# Engineering a nanobody against a DUF192 protein

The target is a DUF192 domain-containing protein from Halobacteria, possibly a single domain of the full protein, and the binder is a nanobody. All structures and binding outcomes described here are computed predictions, and none comes from an experiment.

Target sequence: MKLQHKSKEGEKISLATDVEIANTFLKKAIGLMGKKDLPEGYALMFRFNKTKPRTIHMIGVRTALDVLWVEDGTVNAVKTLPPWTGIGREAADMVIELPPQTATAVMPGDQITVEE

Starting nanobody: DVQLVESGGGLVQPGGSLRLSCAASGRSFSDYNFGWFRQAPGKEREFVVAILSSGNSVDAVSLEGRFTISRDNAKNTVYLQINSLRPEDTAVYYCASTFDGGFGLLLEPEIFEYWGQGTLVTVSS

Residues are numbered sequentially along each chain, not by an antibody convention. The target's site is largely hydrophobic, with L44, F46, F48, I56, L65 and V95 on strands and M33, L38 and I59 in loops. Its polar residues include K50, R54, H57 and E97.

The starting nanobody engages this surface mainly through CDR3, where F99, F103, L106 and I111 supply nonpolar packing and G104, L105 and L107 make backbone hydrogen bonds. CDR2 lies against target I59, and framework residue E44 forms a salt bridge with target K50. Each mutant is made from the running best and compared with it.

1. G102L+L105Q ranks lower than the starting design, which remains the running best. Binder G102 only grazes target V61, while L105 shares a backbone hydrogen bond with target H57. Glutamine could in principle keep that bond, but the mutant cannot be placed reliably on the target, so the cause is unresolved.

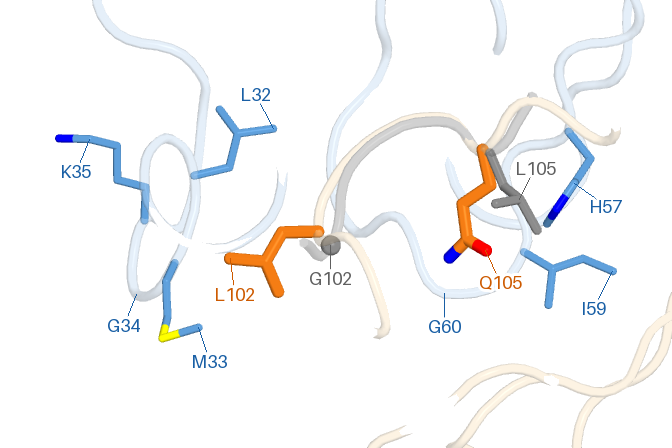
G102L+L105Q is shown near target M33, H57 and G60, with old side chains in gray, new ones in orange and target residues in blue. Each close-up shows one of several predicted models, with close polar atoms joined by dashes; the description keeps to bonds found in a majority of the models.

2. G101L+G102K is predicted to be helpful and becomes the running best. Binder G101 has no steady contact, whereas L101 packs against target A29 and L44. K102 only brushes target G60 and V61, and neighboring F103 gains contact with target D37. Added nonpolar packing is a plausible explanation, although the pair does not separate the two effects.

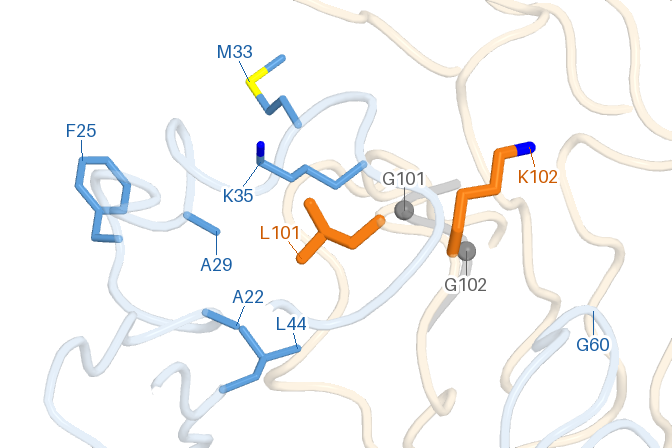
G101L+G102K is shown with target A29, L44 and G60.

3. G104N+L107Q ranks far lower and is discarded. In the running best, the G104 backbone hydrogen-bonds to target E97 and L107 rests on target H57. The mutant has no dependable pose. Asparagine may crowd a space suited to glycine, or glutamine may be a poor replacement for leucine's nonpolar surface.

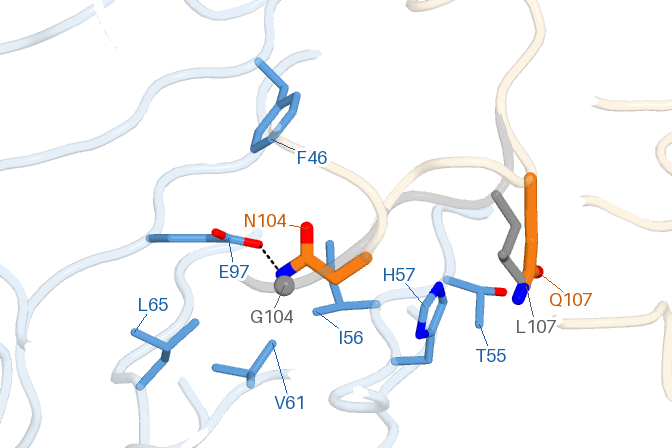
G104N+L107Q appears beside target T55, H57 and E97.

4. V58P+F99R is predicted to be very harmful and is not kept. Binder V58 lies against target H57 and I59, and F99 against target M33, but the mutant's placement is uncertain. Proline could distort the CDR2 backbone, while arginine would bring a charge to a nonpolar contact. Either might account for the drop.

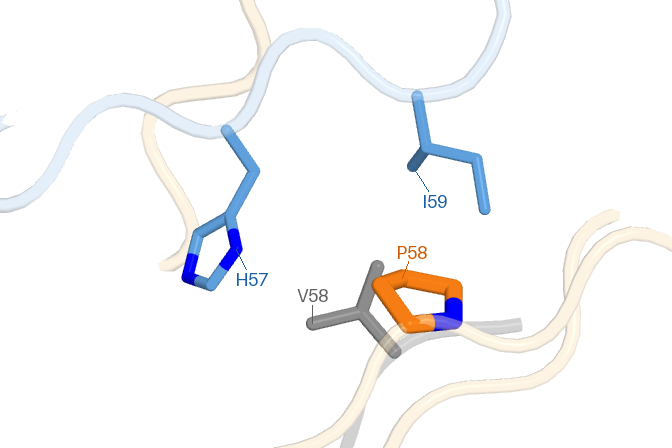
V58P is drawn with target H57 and I59.

5. With G104Q+E113G, the design ranks far lower, so the running best stands. Binder E113 has no steady contact at this stage, whereas G104 bonds to target E97. No reliable complex emerges for the mutant. Crowding at position 104 is the more obvious suspect, though a new glycine at 113 could also loosen the loop.

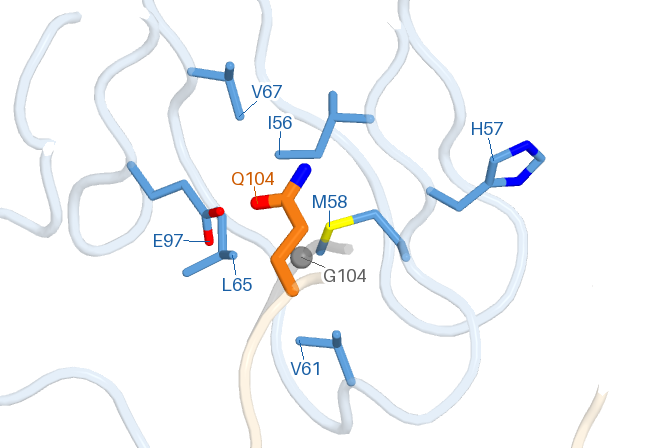
G104Q is laid onto the earlier design's pose, near target I56, L65 and E97.

6. T98S+L101Y is predicted to be harmless but brings no clear gain, and it is not carried forward. Neither threonine nor serine at binder position 98 makes a steady contact. Y101 keeps target L44 and exchanges A29 for E20 and A22, while binder F103 trades target L32 and D37 for E97. Position 101 appears to have room for a ring.

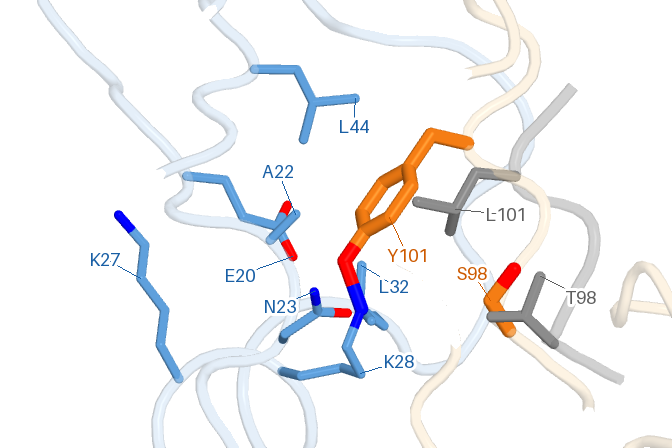
T98S+L101Y is shown with target E20, A22 and L44.

7. N56T+K102R ranks lower and is dropped. Binder T56 packs against target I59 just as asparagine does. At position 102, lysine's glancing contact with target G60 and V61 gives way to an arginine close to target R62. Both binder residues are positive, so the likely problem is where arginine places its charge, although N56T may contribute.

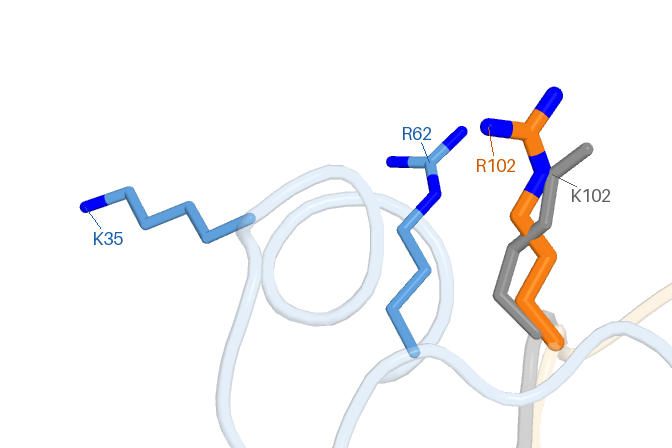
K102R is drawn with target K35 and R62.

8. The prediction for L107Q+E110Y is that it is very harmful, and the running best is retained. Binder L107 and E110 originally lie against target H57 and F48, respectively, and the mutant yields no trustworthy pose. L107Q also occurs in mutant 3, which suggests a preference for a hydrophobic residue there without isolating it.

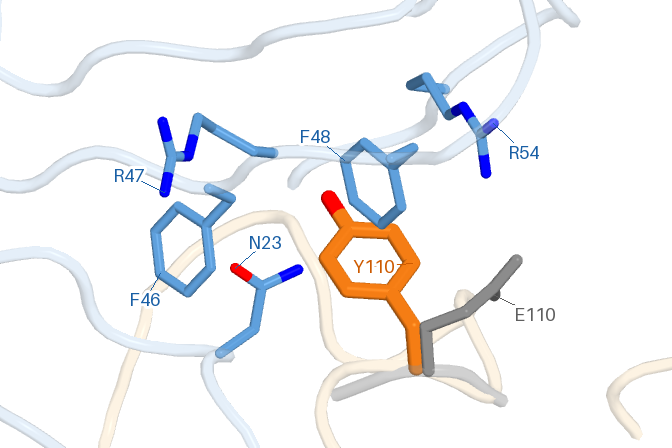
E110Y is overlaid on the earlier design's pose, beside target F46, F48 and R54.

9. G104R+L105A ranks far lower and is set aside. The original residues make adjacent backbone hydrogen bonds to target E97 and H57, and the mutant cannot be positioned with confidence. Arginine might seem a natural partner for E97, but it accompanies a large drop, as asparagine and glutamine do here. Position 104 may need glycine's small size or backbone freedom.

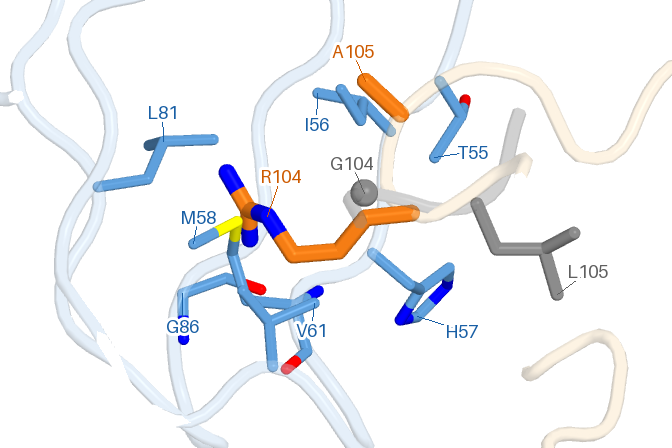
G104R+L105A is laid onto the earlier design's pose, with target I56, H57 and M58.

10. D31S+L106R is predicted to be severely harmful and is not adopted. Binder D31, in CDR1, has no steady contact, while L106 sits among target F46, F48, I56 and V95. The mutant's contacts cannot be established, but the cost of burying arginine's charge in this hydrophobic cluster is the likeliest explanation.

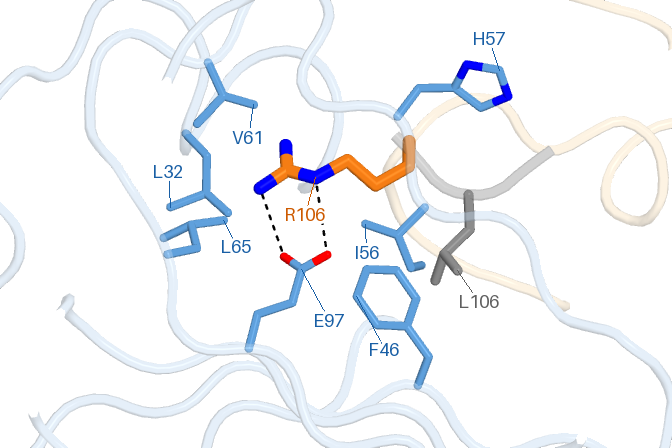
L106R appears with target F46, I56 and L65.

11. F103V+L107F ranks lower, leaving the running best unchanged. Binder F107 keeps leucine's contact with target H57. F103 packs against target L32, D37, L38 and L44, whereas the smaller V103 meets K36, D37 and L65. Binder L52 also loses target I59, and L101 loses target A29 and L44. A new salt bridge from binder K102 to target E20 apparently cannot offset the lost packing.

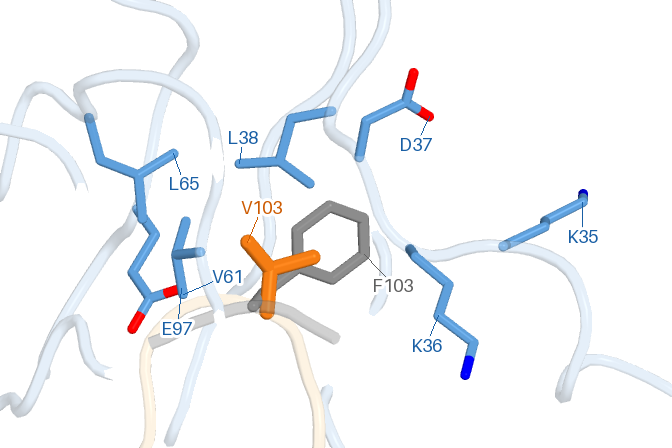
F103V is shown among target K36, D37, L38 and L65.

12. F103Y+L107F ranks about the same as the running best and does not replace it. Binder Y103 retains target D37, L38 and L44, and F107 again meets target H57. Binder L101 shifts from target A29 to I30, and F99 loses target M33. Since this mutant differs from mutant 11 only at position 103, tyrosine is favored over valine there, probably because it reaches farther into the hydrophobic patch.

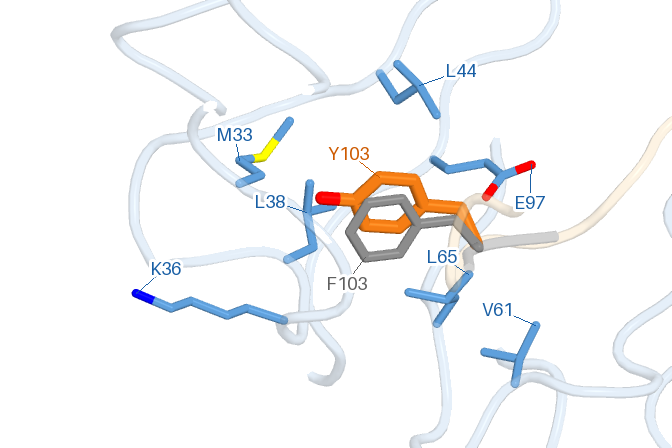
F103Y is drawn with target L38, L44 and L65.

13. L52F+I111L ranks higher and becomes the running best. In CDR2, F52 keeps the contact with target I59 and offers it a broader face. Binder L111 keeps target F46 but exchanges F48 for N23. Elsewhere, binder S54 gains target W84 and L106 gains target T55, while V58 loses target I59 and L101 loses target L44. CDR2 may be better seated, but neither substitution is tested alone.

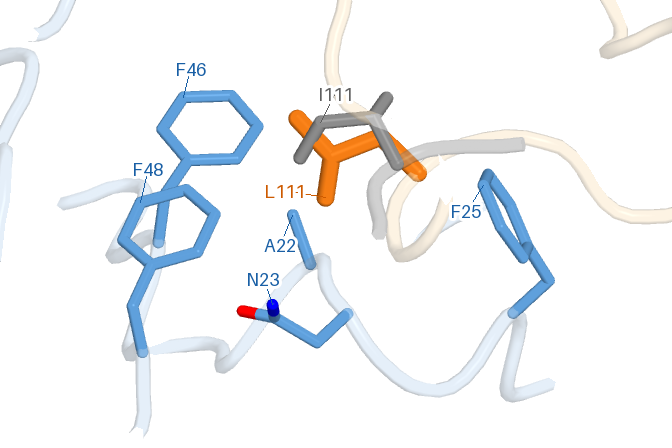
I111L is shown near target N23, F46 and F48.

14. F103M+L111I is predicted to be helpful and is carried forward as the running best. Where binder F103 touches target L32, D37 and L38, M103 lies against L38, L44, L65 and E97. Methionine's long, flexible side chain may fit this strand surface better than a rigid ring. Restoring binder I111 recovers target F48 in place of N23, which may also contribute.

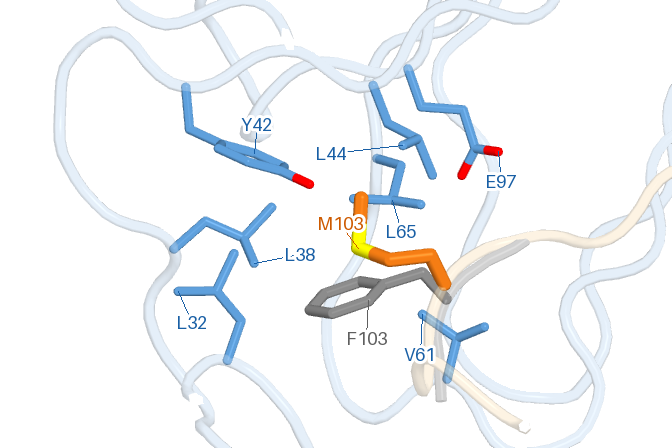
F103M appears among target L38, L44, L65 and E97.

15. F52Y+F99S ranks far lower and is discarded. Binder F52 packs against target I59 and F99 against target M33, and no reliable arrangement is found once they change. Tyrosine adds a hydroxyl at one nonpolar contact, while serine removes the ring from the other. Mutant 4 also replaces F99 with a polar residue and falls sharply, hinting that the ring matters. Its role may include supporting the loop, since mutant 12 loses the M33 contact without a clear penalty.

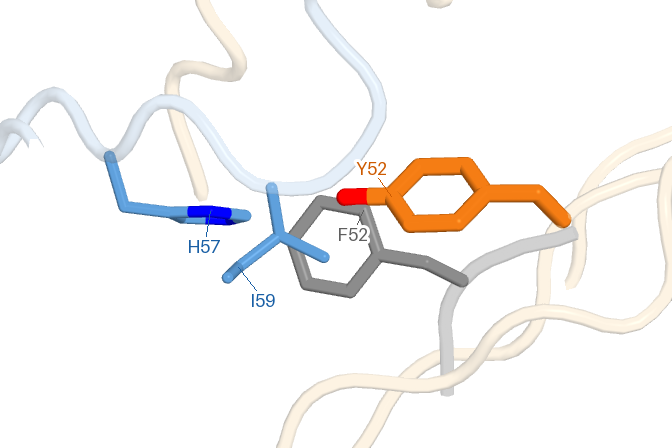
F52Y is drawn beside target H57 and I59.

The best design overall is mutant 14, which carries L52F+G101L+G102K+F103M relative to the starting nanobody. It ranks far higher than the start, and its interface is predicted with confidence.

Final nanobody: DVQLVESGGGLVQPGGSLRLSCAASGRSFSDYNFGWFRQAPGKEREFVVAIFSSGNSVDAVSLEGRFTISRDNAKNTVYLQINSLRPEDTAVYYCASTFDLKMGLLLEPEIFEYWGQGTLVTVSS

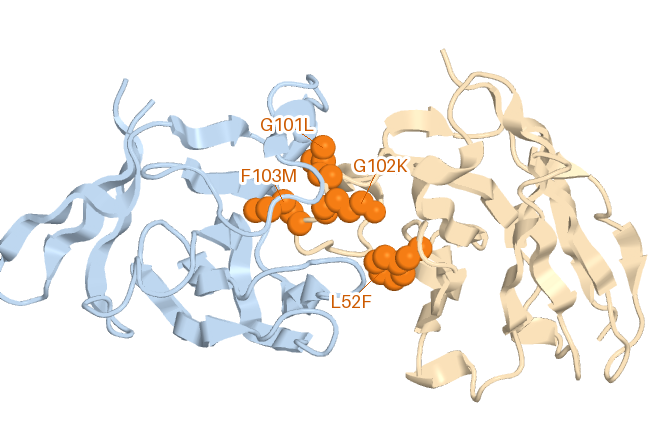
The final complex shows the target in pale blue and the binder in pale orange, with the side chains of L52F+G101L+G102K+F103M as orange spheres.

Against this target, the predictions favor a CDR3 that combines hydrophobic packing with backbone hydrogen bonds. Binder position 103 suits methionine or an aromatic residue, long enough to reach target L38 and L44. G104 and L105 bond through their backbones to target E97 and H57, L106 and I111 cover target F46 and F48, and position 107 offers leucine, or apparently phenylalanine, to target H57.

Around this core, the favored design keeps binder F99 on target M33 and places F52 on target I59. Acidic binder residues E44 and E108 pair with target K50 and R54. L101 and K102 are favored as a pair, though neither has a prominent contact in the final complex.

The predictions argue against adding a side chain at binder position 104, putting polar or charged residues at 99, 106 or 107, shortening 103 to valine, or bringing positive charge close to target R62. Because the substitutions come in pairs, most of these preferences remain inferences about the individual positions.